# Side-chain chemistry of a minibinder against a Bacillus cereus group ABC transporter permease

Exposed β-strands pose a double problem for a binder: their backbones need precisely placed hydrogen-bond partners, while the mixed polar and nonpolar side chains around them need a complementary surface. The site considered here, on an ABC transporter permease from the Bacillus cereus group, was of this kind.

Target sequence: MKQSEYKRNHYMTHTPRSHPLEGVSQSAAAIDDAEQVQSHVSFCSIVPVPQGFLYVPAGTRKVAYNLSGLSVVKETCQKTITVDNCGPVDVALNLLKVVGSIPYLVNAQVQGECGEKQGGQTGRDNQIELSHTGHIQVNTVLKFSVATLPEYQIREENISISAFEVTPVQEQGNYFLRFTGTLTFQNIPQ

Starting 65-residue minibinder: MYELERVKKNGFTFIKLTEYSKKDGKIKKKIKYYGPSEDIDEEAIDDVKFFLRLMEKGLLIEVDF

Folding the sequences together gives this model.
């Protein structure tokens, strides 16, 4: 039974990791990769644009999100280090992690129908806001230490969004907006 | 009978579909929400309802760019 069975679409009660066997002699490197510190997560939404509408680059763009689905978790793992004249020694390493899901909304403006007549009409009747929902899955290590880990709280002031971009994409006669951005956990205690 | 309307909250727009039907002499009302997408599956409806609830309660963090 492979761990690929657990998937996010079943996470309502709960949700392995796939493990295709490959590159087998790299167990220490794989452990190090899985435990690397990373304080940011990225998101990408690809949203179809209704036919007859175009992206308005000068318009406002928004992201909204909620943090209540995140938890701070402390875990312990083993790491082997080499000590002079003693050889390899296993050390217990404490991990400060954030796990969970961030539901988010993205928004941009699109404009349909060109050339609205000017006989007393405004030019805004054909402009709409294109909104879409998504989820960021978070499983990341913020810090590790051999000593006691500090407390960390998931709060608005500890989160920032950067590199938010809306990119029009045309593919096979279809028109999409690609929303990309980066969410960073800040103020991680030393 | 159907009604479609845009629901705007904090600059986000969703599509609200209201279906009216008649059963046992009473008018019944079903409300569905979804984004500007034409896909109306149950997960999308639940997501839209969830976000509308969060916006109503002021529980979303919003960032303008």
């Amino acid at each position: 039974m492979k761990q690929s069975e657990y998937k996010r679409n079943h996470y309502m009660t709960h949700t392995p990791r796939s493990h295709p066997l490959e590159g087998v002699s790299q167990s220490a490197a794989a452990i190090d990769d899985a435990e690397q510190v990373q304080s940011h997560v990225s998101f990408c939404s690809i949203v179809p644009v209704p036919q007859g509408f175009l992206y308005v680059p000068a318009g406002t763009r928004k992201v909204a999100y909620n943090l209540s689905g995140l938890s701070v978790v402390k875990e312990t793992c083993q790491k082997t280090i080499t000590v002079d004249n003693c050889g390899p020694v296993d050390v217990a390493l404490n991990l400060l992690k954030v796990v969970g899901s961030i539901p988010y909304l993205v928004n941009a403006q699109v404009q349909g129908e060109c050339g609205e007549k000017q006989g007393g009409q405004t030019g805004r009747d054909n402009q709409i806001e294109l909104s879409h929902t998504g989820h960021i899955q978070v499983n990341t290590v913020l810090k590790f230490s051999v000593a006691t880990l500090p407390e960390y709280q998931i709060r608005e002031e500890n989160i920032s969004i950067s590199a938010f971009e809306v990119t029009p994409v045309q593919e096979q006669g279809n028109y999409f907006l690609r929303f990309t951005g980066t969410l960073t956990f800040q103020n991680i205690p030393q | 009978m159907y009604e479609l309307e845009r629901v705007k909250k904090n600059g986000f727009t969703f599509i609200k579909l209201t279906e009216y039907s008649k059963k046992d002499g009473k008018i019944k009302k079903k409300i569905k929400y979804y984004g500007p997408s034409e896909d109306i599956d149950e997960e999308a409806i639940d997501d839209v309802k969830f976000f509308l609830r969060l916006m109503e309660k002021g529980l979303l963090i919003e960032v303008d760019f």

All structures and binding effects described here were computed, and none was measured.

In the starting model, binder strand 4 paired with the target backbone at R61, V63 and Y65, while binder F50 and F51, in helix 1, rested against target P103. Each candidate was compared with the baseline, the best design up to that point. Below, residues belong to the binder unless marked as the target's.

## The strand 2 region and the strand 4 pairing

The first candidate combined N10D, in a loop, with F12L, in strand 2. Neither original residue had a persistent target contact. The pair was predicted to impair binding and was dropped. No reliable pose emerged, so the effects of the added charge and the lost ring could not be traced.

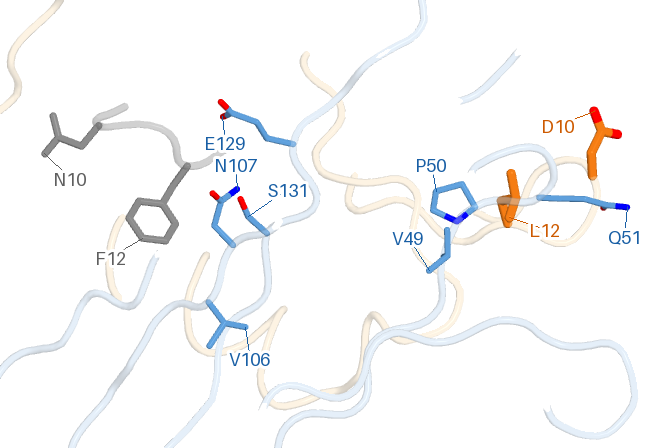
N10D and F12L are overlaid on the earlier pose near target P50, Q51 and E129, with old side chains in gray, new ones in orange and target residues in blue. Throughout, dashed lines are the polar contacts of just the one model drawn; the text counts only contacts that most of the models share.

L60K and E62K replaced a loop leucine that lay against target Y65 and a strand 4 glutamate that formed a salt bridge with target K62. The modelled interaction became far weaker, and the baseline stood. The binder could not be placed with confidence. Charge repulsion and poorer nonpolar packing were both plausible causes, but neither was isolated.

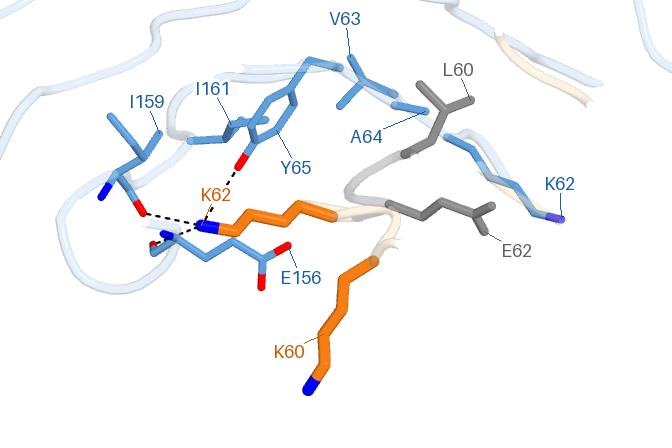
L60K and E62K are shown with target K62, A64 and Y65.

F14Y added a hydroxyl to a strand 2 ring that had no regular partner on the target. Predicted binding was essentially unchanged, and the substitution was not retained. The tyrosine hydrogen-bonded to the backbone of target P48 and touched target P50 and L130, while P36 reached target V47. Why these contacts brought no net gain was unclear.

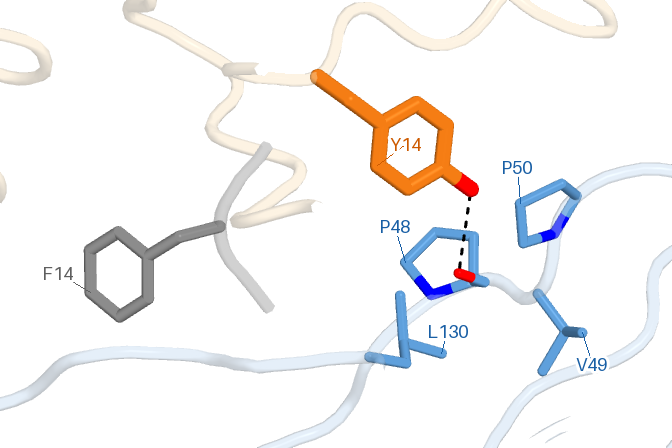
F14Y appears beside target P48, P50 and L130, with the old binder superimposed on the new pose.

F65L altered the end of strand 4, where phenylalanine paired with the backbone of target R61 and nestled against target I161 and F164. The predicted effect was negative, so phenylalanine stayed. There was no dependable pose to inspect, but the smaller, nonaromatic leucine may have covered this hydrophobic patch less well.

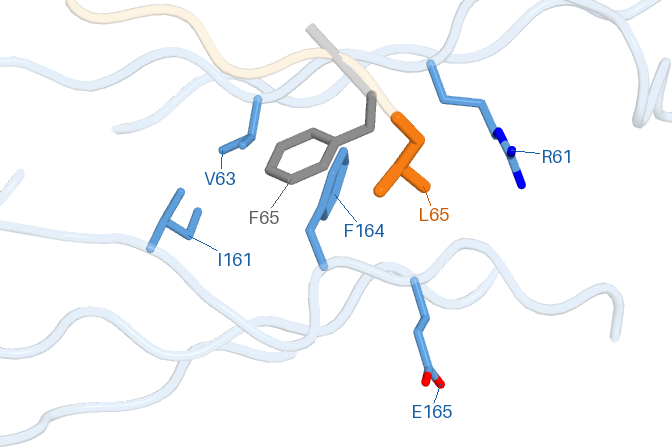
F65L is shown with target R61, I161 and F164.

## Strand 3 and the target's proline patch

K22E reversed a charge in strand 2 that had no lasting target contact, and the accompanying G35H replaced a strand 3 glycine that only grazed target S131. This candidate was predicted to bind more tightly and became the baseline. H35 paired with the backbone of target S131, packed against target H132 and T133, and hydrogen-bonded to the latter. F14 also gained contact with target L130, whereas E22 remained unengaged. The contacts suggested better anchoring along a second target strand, although the two substitutions were not tested apart.

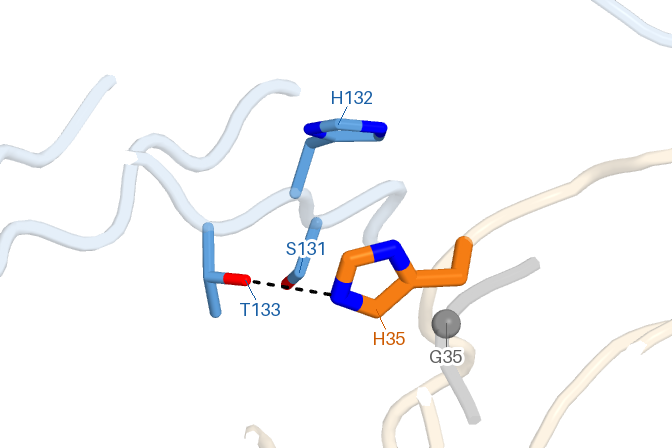
G35H is shown alongside target S131, H132 and T133.

In this baseline, F12 lay against target P48 and P50, and F12M exchanged its ring for a flexible thioether chain. The modelled interaction was about as strong as before, and F12 was kept. Methionine touched both prolines as well as target V49, so it apparently offered comparable nonpolar cover in this setting.

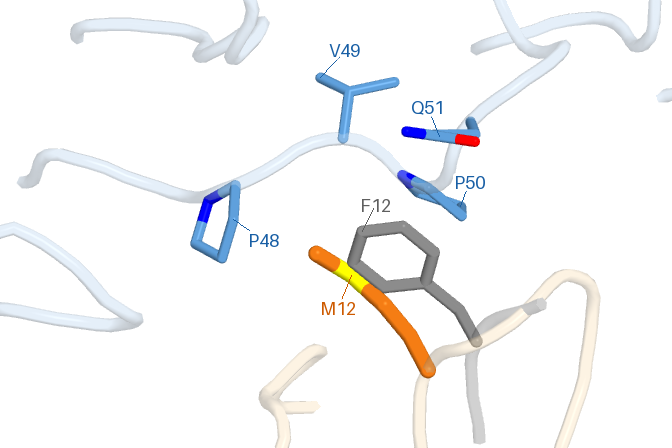
F12M is shown with target P48, V49, P50 and Q51.

F14Y was then applied to a phenylalanine that now rested on target P50 and L130. The modelled interface improved, and the tyrosine was carried forward. It kept both contacts, packed against target P48 and hydrogen-bonded to that residue's backbone. Nearby, N10 traded a hydrogen bond with the backbone of target Q51 for one with target N174. Since F14Y had been neutral in the starting design, its hydroxyl may have helped only once the ring was already seated on the patch.

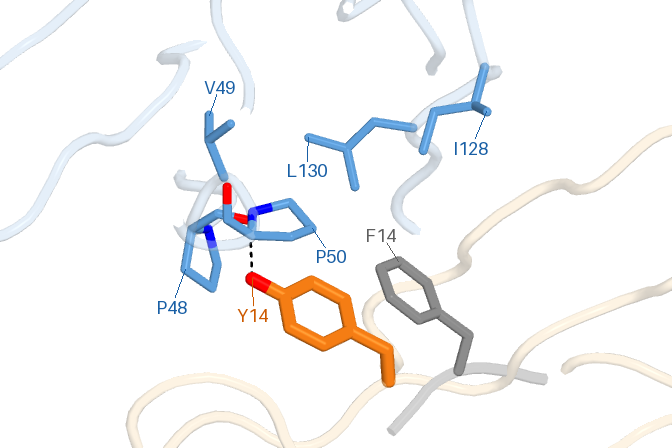
F14Y is shown among target P48, P50, I128 and L130.

## The aromatic contacts and helix 1

The next candidate joined F12M with F65Y. By then F12 contacted target P48, N174 and F176, while F65 paired with target R61 and touched target V63, I161 and F164. Weaker binding was predicted, and the pair was set aside. M12 held on to target P48 alone. Binder Y65 kept the backbone pairing, packed on target R61 and F164, and hydrogen-bonded to the backbone of target I161. N10 switched back to target Q51 and K30 formed a salt bridge with target E129, but H35 lost hydrogen bonds to target H132 and T133. Reduced packing and a loosened strand 3 may have outweighed the gains, though neither substitution could be singled out.

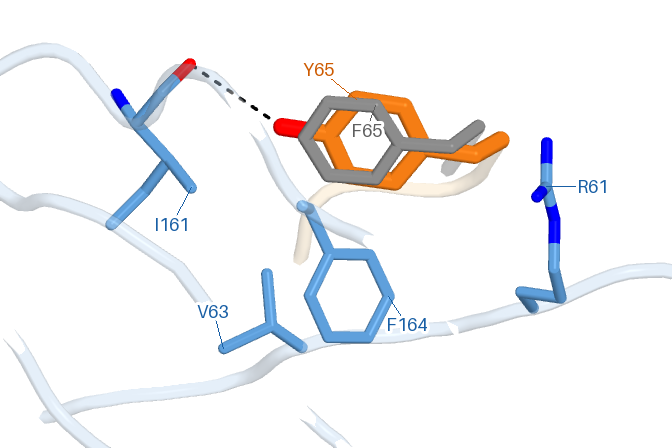
F65Y is shown with target R61, V63, I161 and F164.

F51M changed the helix residue whose ring spanned target P103, Y104, L105 and T133. The modelled interface deteriorated, leaving the baseline as it was. Methionine reached the same partners, K30 paired with target E129, and Y34 met target T133. However, the hydrogen bonds from N10 to target N174 and from H35 to target H132 and T133 disappeared. The broad, rigid ring probably supported the neighboring strand pairing in a way that a flexible chain did not.

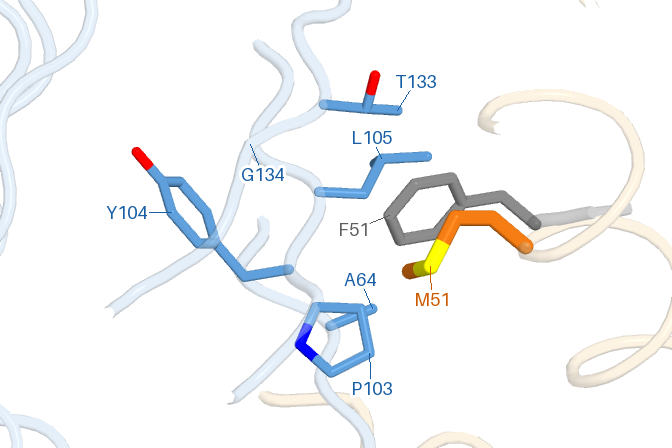
F51M is shown against target P103, Y104, L105 and T133.

D47E lengthened a helix aspartate that hydrogen-bonded to target T133. It came with F65Y, at the ring adjoining target V63, I161 and F164. Together they were predicted to improve binding greatly, and both entered the baseline. E47 kept the hydrogen bond and also packed against target T133. Binder Y65 stayed paired with target R61, its ring lying on that residue and target F164, while L54 lost contact with target N66. Glutamate's extra methylene may have given a better reach, and tyrosine may have suited the partly polar surroundings of the arginine. F65Y was never tested alone, so its share in either of its two outcomes remained unknown.

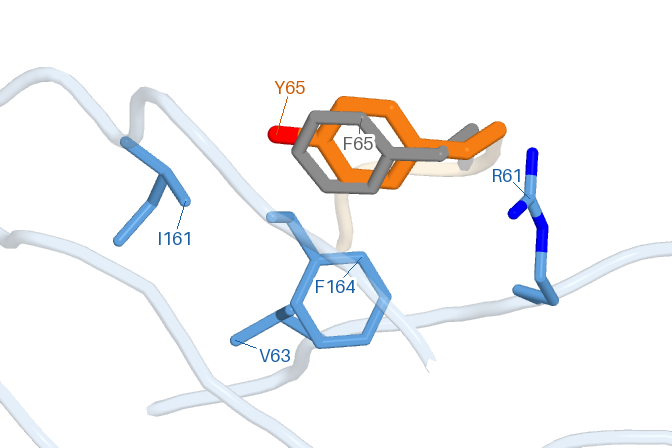
F65Y appears beside target R61, V63, I161 and F164.

Two helix substitutions, A44L and F51M, followed. A44 had no consistent target contact, and F51 still covered target P103, Y104, L105 and T133. The predicted effect was strongly negative, and neither was kept. L44 found no partner, and M51 retained the ring's neighbors. H35 again lost hydrogen bonds to target H132 and T133, and E47 no longer packed on target T133. The repeated disturbance of H35 fitted a supporting role for F51, while the larger penalty could have reflected either the bulkier residue at position 44 or the changed baseline.

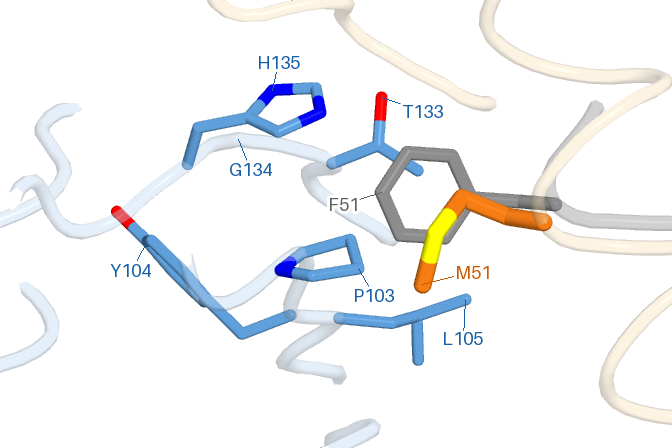
F51M is shown with target P103, Y104, L105, T133 and H135.

## Strand 4 and the interface rim

D64E extended a strand 4 aspartate that lay against target T60. It made little difference to predicted binding and was not adopted. Glutamate kept that contact and added packing and a salt bridge with target K62. Exposed ion pairs often barely repay the cost of shedding water and restraining their side chains, which may have been the case here.

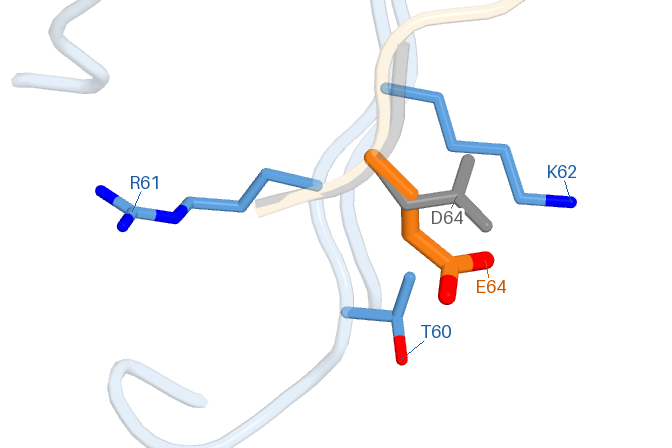
D64E is shown next to target T60, R61 and K62.

K9I and V63I replaced a strand 1 lysine that touched target P50 and a strand 4 valine whose backbone paired with target V63. The modelled interaction held roughly steady, and the baseline was retained. I9 still met target P50, and I63 preserved the pairing and reached target I161, but E62 lost its packing against target K62. One small contact may simply have been exchanged for another.

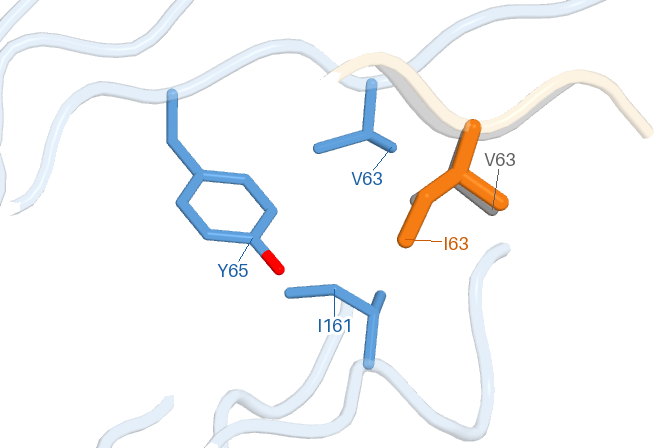
Binder V63I is shown with target V63, Y65 and I161.

V48T introduced a hydroxyl at a helix position that only brushed target T133. The predicted effect was neutral, and valine remained. Threonine made no sustained target contact, suggesting that this peripheral position accepted either of these similarly shaped residues.

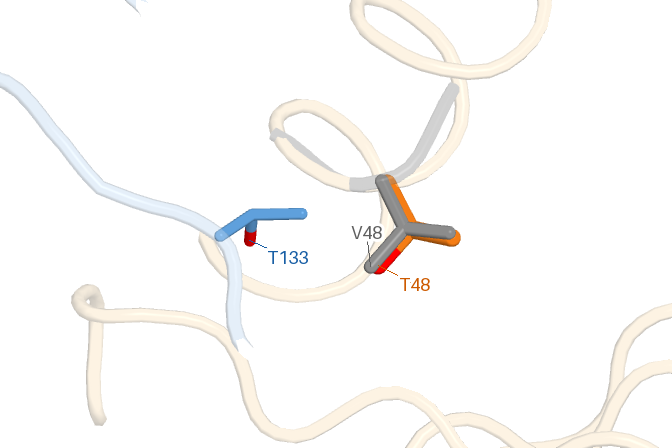
V48T is shown near target T133.

Another candidate paired F12M with V63I, changing the ring that touched target P48, N174 and F176 and the valine paired with target V63. It was predicted to bind more weakly and was discarded. M12 contacted only target P48, while I63 again reached target I161 and E62 again lost packing on target K62. Because V63I had been tolerated alongside K9I, the missing ring was the likelier cause, though it was not isolated in this baseline. That reading fitted the earlier neutral F12M, made before the ring had engaged target N174 and F176.

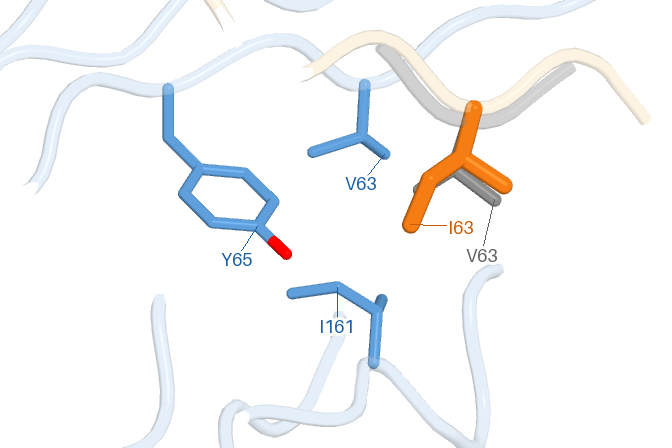
Binder V63I appears among target V63, Y65 and I161.

## The whole interface

The best design carried F14Y, K22E, G35H, D47E and F65Y. Its interface was modelled with confidence, and it was predicted to bind far more tightly than the starting design.

Final sequence: MYELERVKKNGFTYIKLTEYSEKDGKIKKKIKYYHPSEDIDEEAIDEVKFFLRLMEKGLLIEVDY

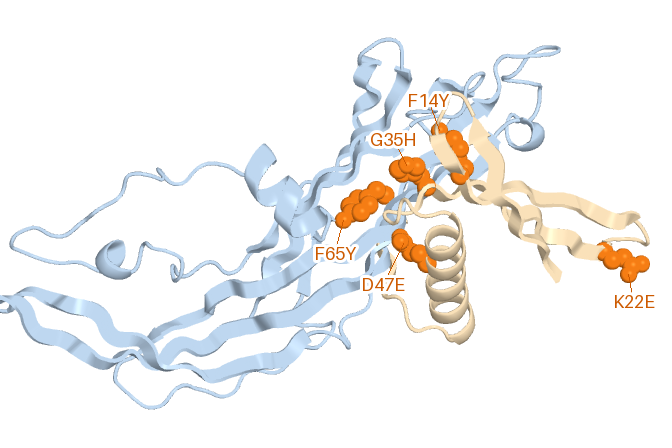
The final complex is shown with the target in pale blue, the binder in pale orange and the side chains that differ from the start as orange spheres.

The predictions favored a binder that paired with two target strands: I61, V63 and Y65 along target residues 61–65, and Y33, H35 and S37 along target residues 129–133. Around this backbone framework they favored aromatic side chains, with F51 over target P103–L105, F12 and a hydrogen-bonding Y14 around target P48, and a ring at position 65 against target F164. Near target T133, the preferred designs carried histidine at 35 and glutamate at 47, both able to pack as well as hydrogen-bond, though each arrived with a second substitution.

The predictions disfavored lysines at 60 and 62 together, where leucine and glutamate complemented the target. They also disfavored methionine at 51, leucine at 65 and combinations that removed the ring at 12. Extra contacts along strand 4 brought no clear predicted gain, whereas weaker modelled binding repeatedly accompanied the loss of hydrogen bonds from H35.